Mutating a nanobody against a muconolactone isomerase domain

The target, a muconolactone isomerase domain-containing protein from Gammaproteobacteria: MLYLLDVQIDYNAIGDRMDELMPAEWEQTEAMIRSGKLLGLWRKANAKGVVAVWDMADHVALNEQIRKMPLYPYMSQVEVVPLVPHPRYPEFAQAAAGLRERISEEE

The starting nanobody: EVQLVESGGGLVQAGGSLRLSCAASGSLSDIFVEGWYRQAPGKQRVVVASILGGVLILYSNSVKGRFTISRDNAKNTVYLQMNSLKPEDTAVYYCWLMLESPEKYWGQGTQVTVSS

Here is the predicted structure of the unmutated complex.
């Protein structure tokens, strides 16, 4: 199932833990890329968070993965919008799925 | 490889000002976060001020309103303007950055001593 995540991060609250937590966050992000669960990731232009598109099995799996992220305690806002492929442009969602499939074959 | 060189430290009386500089050189890629840490004798190194993603400025509560971080993109140099200095600001100040890669680099440190 596809989800858009709009995440606000309180980087000031991270403080001294930036050195520890950011590499750990990126390790989890890379694991999600390798498993085909992360289809898109953008840093907000104001740098206060990210927008992502995740492909998760269900709402339970989505919530579990959000809570596993090293930055979860510092996510001051998490908005989730469940998505379906646009019915007029199904090939756009197929292009994203094709990228996920190629990443899975490398593992 | 990135090299960071701090300058501008020294001895100053309480209420005085100093400006620290950190010149970055070498194979700079995209910078995720850059700024300043400090370490007082016998204490942990702690964050002072940072610039995240080139746009988001962050300060520790102990320095808000007294310190100002800024960047000169043409010189690849980050500045820390320190005003209204207090004895508790006495520390070794380290320039720091993390690249998007995410390689991390530290300067050698510059001593700031605030007397009486």
């Amino acid at each position: 199932m596809l989800y858009l995540l709009d995440v606000q991060i309180d980087y000031n609250a991270i403080g001294d833990r930036m050195d520890e937590l950011m590499p750990a966050e990126w390790e989890q992000t890379e694991a999600m890329i390798r498993s085909g669960k992360l289809l898109g990731l953008w840093r907000k232009a104001n740098a206060k968070g990210v927008v992502a598109v995740w492909d998760m099995a269900d709402h339970v799996a989505l919530n579990e993965q959000i809570r596993k992220m090293p930055l979860y305690p510092y996510m001051s806002q998490v908005e989730v919008v469940p998505l379906v492929p646009h019915p007029r442009y199904p090939e756009f969602a197929q292009a994203a799925a094709g990228l996920r499939e190629r990443i899975s074959e490398e593992e | 490889e990135v090299q960071l060189v701090e300058s501008g430290g020294g001895l100053v009386q309480a209420g005085g000002s100093l400006r620290l500089s950190c010149a970055a050189s070498g194979s700079l890629s995209d910078i995720f976060v850059e700024g300043w840490y400090r370490q007082a004798p016998g204490k942990q190194r702690v964050v002072v001020a940072s610039i995240l993603g080139g746009v988001l400025i962050l300060y520790s509560n102990s320095v808000k309103g007294r310190f100002t971080i800024s960047r000169d993109n043409a010189k690849n140099t980050v500045y820390l303007q320190m005003n209204s200095l207090k004895p508790e600001d006495t520390a070794v100040y380290y320039c720091w950055l993390m690249l998007e890669s995410p390689e991390k680099y530290w300067g050698q440190g510059t001593q700031v001593t605030v007397s009486s």

The site comprises the target's helical residues Y11, N12, M18, D19, M22, P23 and W26, strand residue R43, and loop residues G15, D16 and A45 to K48. All structures and binding effects here are computed, not measured.

Numbering runs sequentially along each chain, without an antibody scheme. Every mutation is in the nanobody, whose binding loops are CDR1, CDR2 and CDR3. Each design is built on and compared with the baseline, the best design up to that point.

1. Does L99->N undermine the starting nanobody's predicted binding? No, it builds on it and becomes the baseline. This CDR3 position only grazes the target's W26, before and after. Nearby, the binder's M98 trades the target's W26 for M18, and its P102 reaches P23. A polar side chain may help indirectly by letting the loop settle differently.

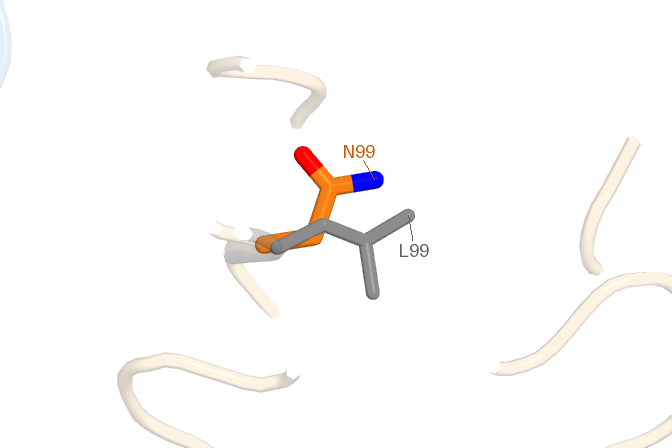
L99->N, with no target residue near enough to draw; close-ups show old side chains in gray, new ones in orange and target residues in blue. Here and below, any dashes link polar atoms that lie close in one sampled model; the discussion ignores those that don't recur across predictions.

2. Is L52->P a gain or a loss for predicted binding? Seemingly a large loss. In CDR2, leucine rests against the target's Y11 and M18, whereas the proline design has no reliable pose. Proline has less reach and restricts the backbone, so it may spoil both the packing and the loop's shape.

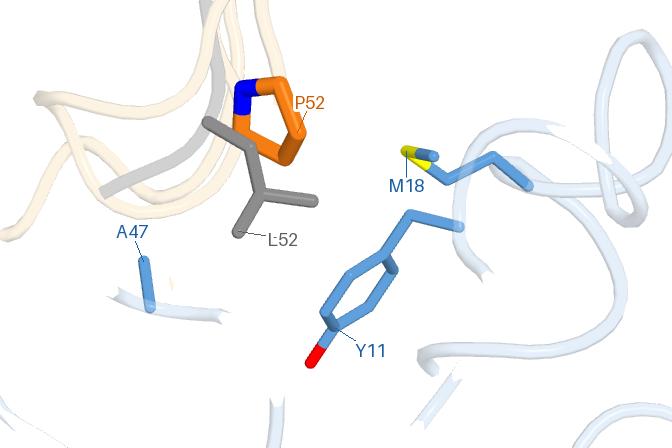
L52->P beside the target's Y11, M18 and A47.

3. Is the design with Y59->G and E100->D predicted to outperform the baseline? No, it underperforms badly. Y59 in CDR2 makes a backbone hydrogen bond to the target's N12, and E100 in CDR3 forms a salt bridge with R43. The mutant cannot be placed with confidence. Glycine could loosen the backbone and aspartate could fall short of the arginine, but their effects cannot be separated.

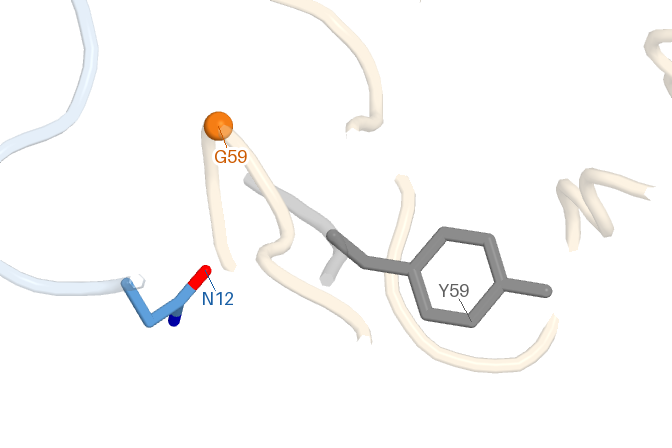
Y59->G, overlaid on the earlier pose, near the target's N12.

4. Should W96->Y with M98->L be considered a downgrade? Yes, a large predicted downgrade. In CDR3, tyrosine keeps tryptophan's contact with the target's D19 but loses M18. Methionine lies against M18, D19, M22 and P23, while leucine merely brushes M18, M22 and W26. The binder's K104 also loses its hydrogen bond to the D19 backbone. A branched side chain may follow this helical surface poorly, though either mutation could be responsible.

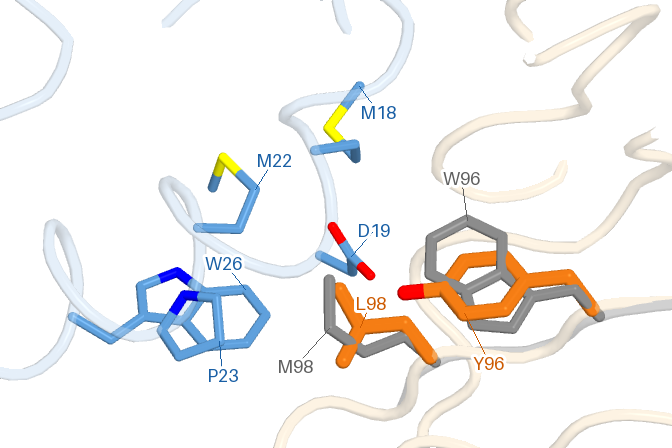
W96->Y and M98->L with the target's M18, D19, M22, P23 and W26.

5. Do L56->Y and N99->K undermine what the baseline does well? Yes, predicted binding falls. Tyrosine in CDR2 keeps leucine's contacts with the target's A47 and K48 and adds Y11, while position 99 still only skims W26. However, the binder's Y59 loses its bond to N12, and its M98 shifts from M18 to W26. The larger ring may displace CDR2, or lysine may unsettle CDR3.

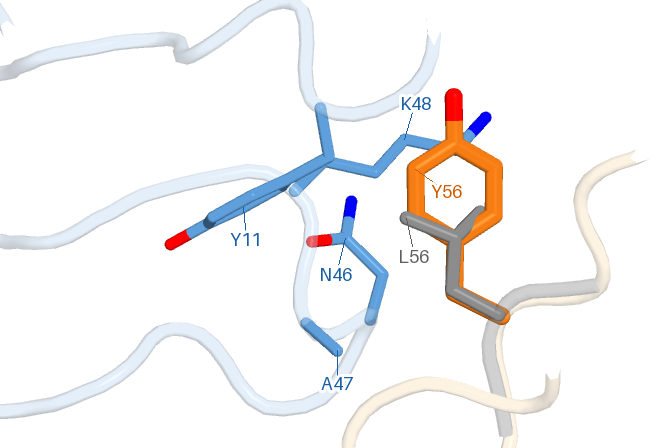
L56->Y with the target's Y11, N46, A47 and K48.

6. Would you expect a gain or a loss from L52->H with L56->I? Seemingly a heavy loss, as modelled. The two leucines cover the target's Y11, M18, A47 and K48, and no dependable pose emerges without them. Histidine brings polarity to a hydrophobic patch, and isoleucine branches closer to the backbone. Either could disturb the fit.

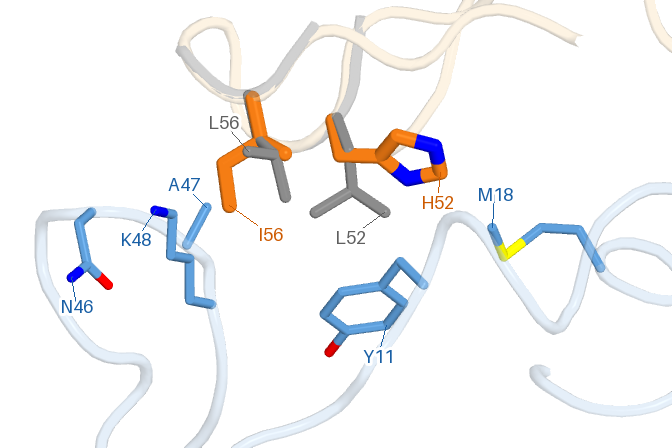
L52->H and L56->I, overlaid on the earlier pose, with the target's Y11, M18 and N46 to K48.

7. Does the design with L56->F and L58->Q outperform the baseline? No, it is predicted to do far worse. L56 sits against the target's A47 and K48, and L58, also in CDR2, against Y11 and N12. The mutant's placement is uncertain. Phenylalanine may crowd the target's loop, or glutamine may be too polar a partner for the Y11 ring.

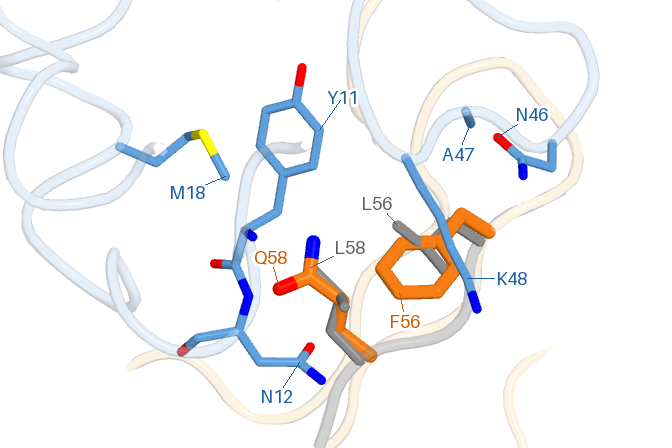
L56->F and L58->Q with the target's Y11, N12, M18 and N46 to K48.

8. Should W96->H count as a downgrade? No, it is a predicted upgrade and the new baseline. Tryptophan leans on the target's M18 and D19. Histidine stays against D19 and adds a hydrogen bond to it, while the binder's F32 picks up M18. A small polar ring plausibly suits the acidic aspartate better than a bulky, mostly hydrophobic one.

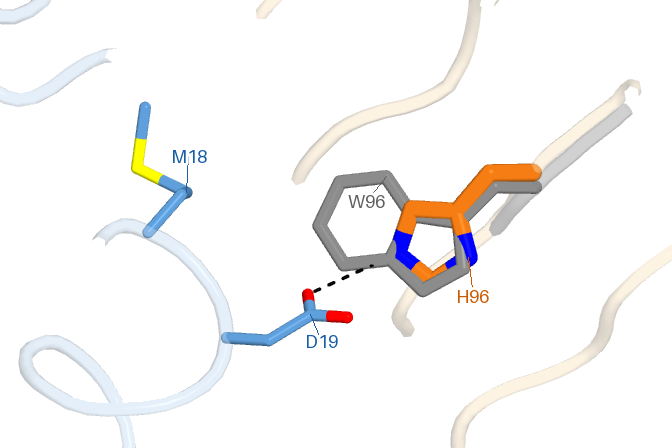
W96->H beside the target's M18 and D19.

9. Does H96->K undermine the baseline's predicted binding? Yes, severely. Lysine forms a salt bridge with the target's D19, but histidine's snug contact is gone, and the binder's M98 loses D19 and P23. Opposite charge alone is apparently not enough, and the compact ring may also support the neighbouring packing.

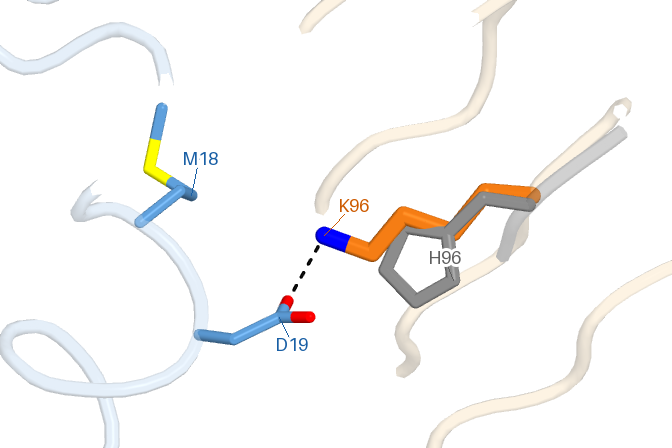
H96->K beside the target's M18 and D19.

10. Is K104->L a predicted gain or loss? Seemingly a large loss. This CDR3 lysine lies against the target's D19 and hydrogen bonds to its backbone. The leucine design finds no convincing pose, perhaps because its side chain offers neither a hydrogen bond donor nor a positive charge beside the aspartate.

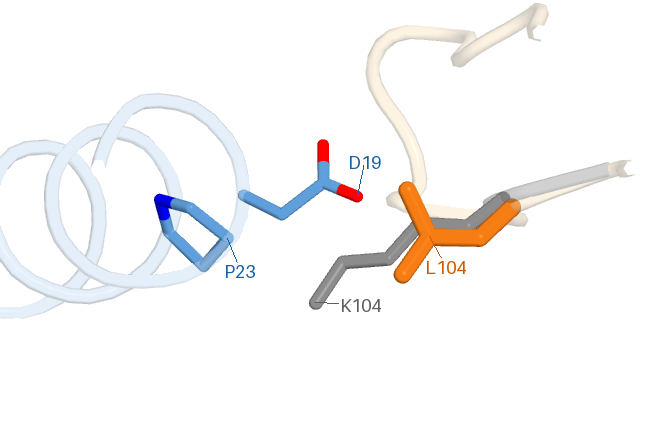
K104->L, overlaid on the earlier pose, with the target's D19 and P23.

11. Does the E100->L design outperform the baseline in predicted binding? No, it falls far behind. Leucine gives up the salt bridge with the target's R43 and settles against W26. The binder's L56 gains Y11, but F32 loses R43, V55 loses N46 and M98 loses M18. The charge pair seems to hold this part of the interface in a way that hydrophobic contact cannot.

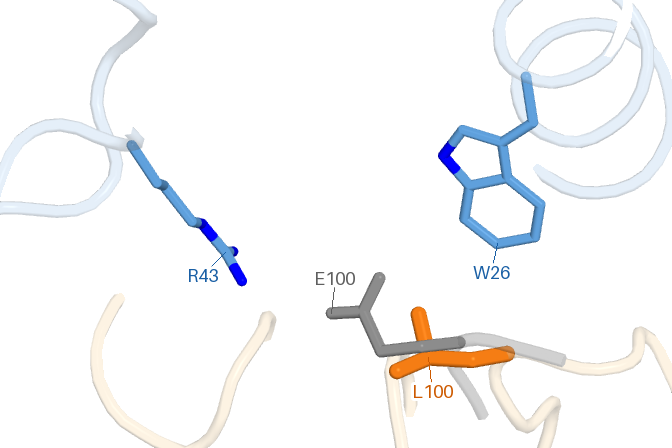
E100->L with the target's W26 and R43.

12. Should E34->I with P102->G be considered a downgrade? No, the pair is a predicted upgrade and becomes the baseline. Position 34 in CDR1 has no lasting target contact in either form. In CDR3, proline lies against the target's P23 and W26, whereas glycine hardly reaches W26. The binder's L56 gains Y11 and its F32 loses M18. These contacts do not explain the improvement, and neither mutation can be credited alone.

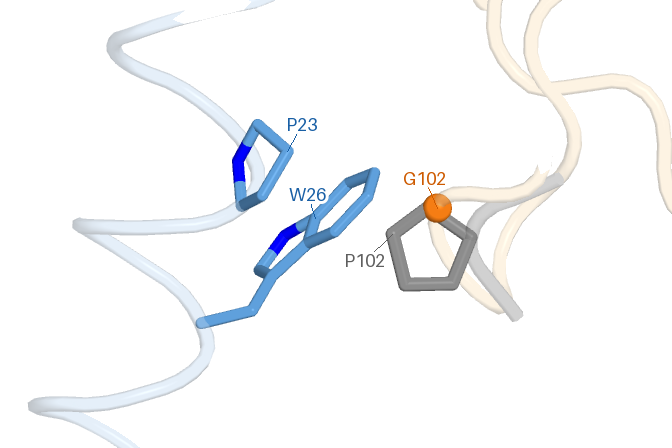
P102->G with the target's P23 and W26.

13. Does G102->S undermine the baseline? No, it keeps pace in predicted binding, and glycine stays. Serine restores the contacts with the target's P23 and W26 that proline once made. Since nothing is clearly gained, packing from this position appears dispensable.

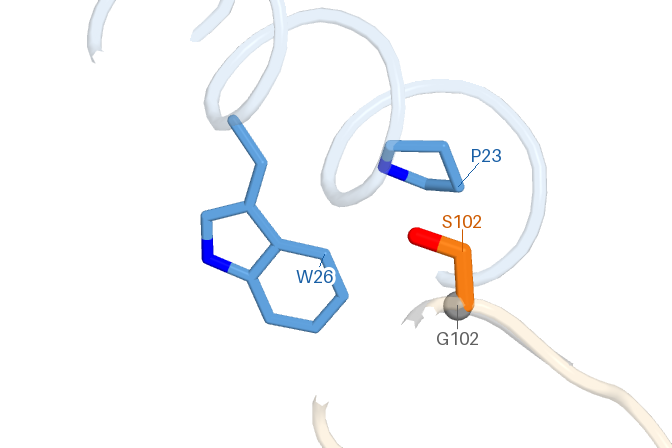
G102->S with the target's P23 and W26.

14. Is H96->W a gain or a loss on the present baseline? Seemingly a large loss in predicted binding. The restored tryptophan touches the target's M18 but gives up both the hydrogen bond and the packing with D19, and the binder's L56 loses Y11. This supports the inference that position 96 serves best as a compact polar partner for D19.

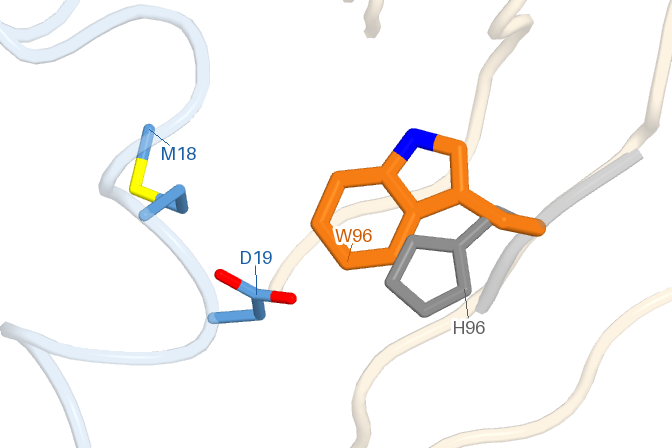
H96->W beside the target's M18 and D19.

15. Is the design with G53->D and H96->W predicted to outperform the baseline? No, it underperforms. In CDR2, glycine scarcely meets the target's A47, while aspartate presses against it and forms a salt bridge with R43. Tryptophan contacts M18 and D19 without histidine's hydrogen bond, and the binder's V55 loses N46. The drop is smaller than with H96->W alone, so the new charge pair may partly compensate.

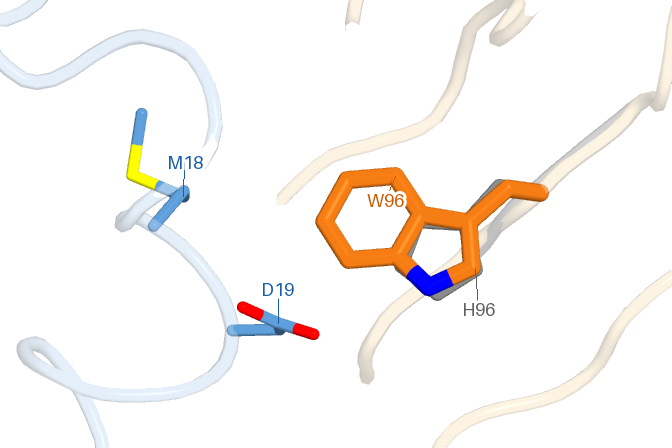
H96->W, one of this design's two mutations, with the target's M18 and D19.

16. Should F32->Y be considered a downgrade? Yes, a predicted downgrade. Both rings at this CDR1 position sit against the target's M22, W26 and R43, so the contacts give no explanation. One possibility is that the added hydroxyl is costly to bury in largely hydrophobic surroundings.

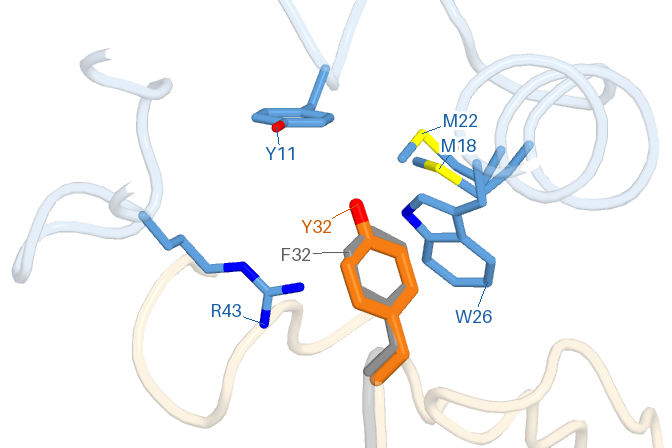
F32->Y among the target's Y11, M18, M22, W26 and R43.

17. Does F32->I undermine predicted binding? Yes, greatly. Phenylalanine spans the target's M22, W26 and R43, but with isoleucine no trustworthy pose is found. Hydrophobicity alone seems insufficient. Taken with the tyrosine result, this suggests a need for a flat ring with no polar tip.

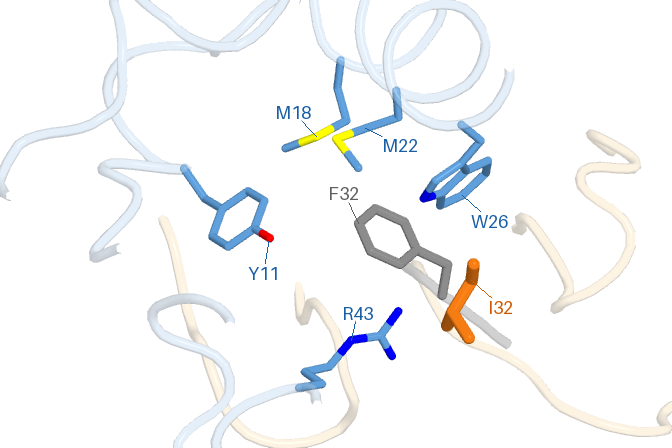
F32->I, overlaid on the earlier pose, among the target's Y11, M18, M22, W26 and R43.

18. Would you call L52->F a gain or a loss? Seemingly a steep loss in predicted binding. Phenylalanine keeps the target's Y11 but exchanges M18 for A47. The binder's F32 gains M18, while its L56 loses Y11. Since the proline and histidine designs also fare poorly, this spot probably needs leucine's particular size and shape.

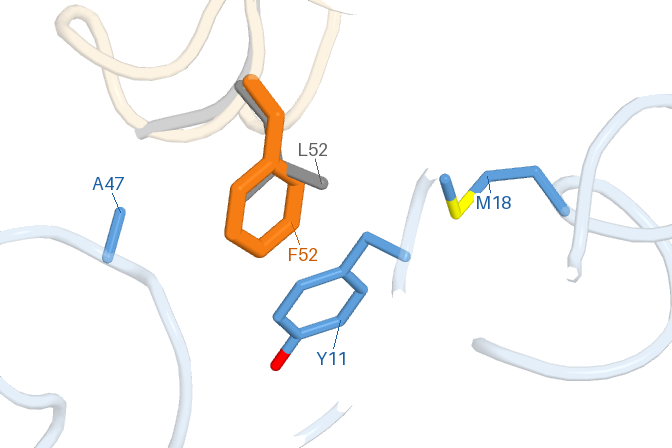
L52->F beside the target's Y11, M18 and A47.

19. Does the Y59->F design outperform the baseline? No, they are predicted to perform alike, and tyrosine stays. The hydrogen bond to the target's N12 survives, as it comes from the binder's backbone, and the binder's V55 adds a contact with A47. The tyrosine hydroxyl appears to contribute little.

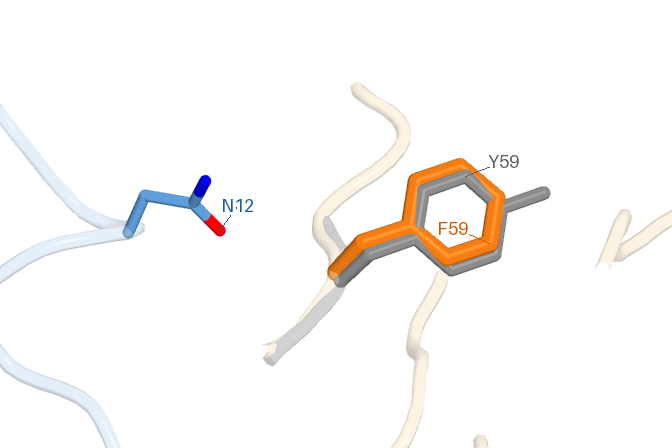
Y59->F near the target's N12.

The best design is number 12, which carries E34->I, W96->H, L99->N and P102->G. It has a confidently modelled interface and is predicted to bind far better than the starting nanobody.

Its sequence: EVQLVESGGGLVQAGGSLRLSCAASGSLSDIFVIGWYRQAPGKQRVVVASILGGVLILYSNSVKGRFTISRDNAKNTVYLQMNSLKPEDTAVYYCHLMNESGEKYWGQGTQVTVSS

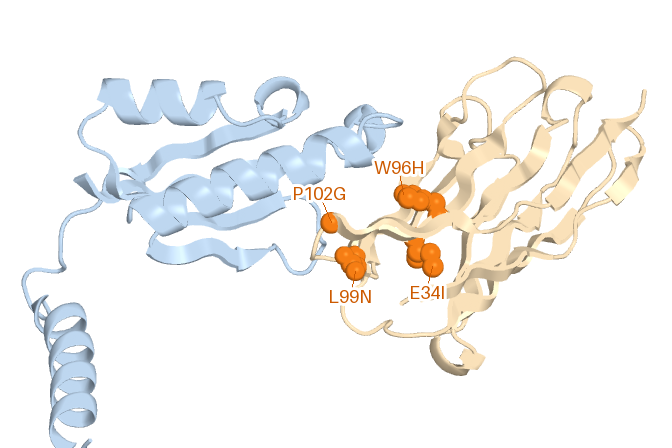
The final complex, with the target in pale blue, the binder in pale orange and the side chains that differ from the start as orange spheres.

The predictions favor a binder that combines closely fitted hydrophobic side chains with polar partners for the target's D19 and R43. For D19, they favor histidine at binder position 96 and lysine at 104. For R43, they favor glutamate at 100, with aspartate at 53 a possible addition that is never tested alone.

The hydrophobic fit comes from phenylalanine at 32 against the target's M22 and W26, leucine at 52 against Y11 and M18, and methionine at 98 along the helix from M18 to P23. Leucines at 56 and 58 cover Y11, N12, A47 and K48. The evidence for 56, 58 and 98 comes only from paired mutations.

Backbone hydrogen bonds join the binder's position 59 to N12 and its unmutated framework residue V47 to D16. Either tyrosine or phenylalanine serves at 59, glycine or serine at 102, and asparagine is preferred to leucine at 99.

The predictions argue against replacing the charged residues at 100 and 104 with leucine, putting tryptophan or lysine at 96, and changing the shape or polarity of 32 and 52. An extra contact or salt bridge is no guarantee of better predicted binding when the surrounding fit suffers.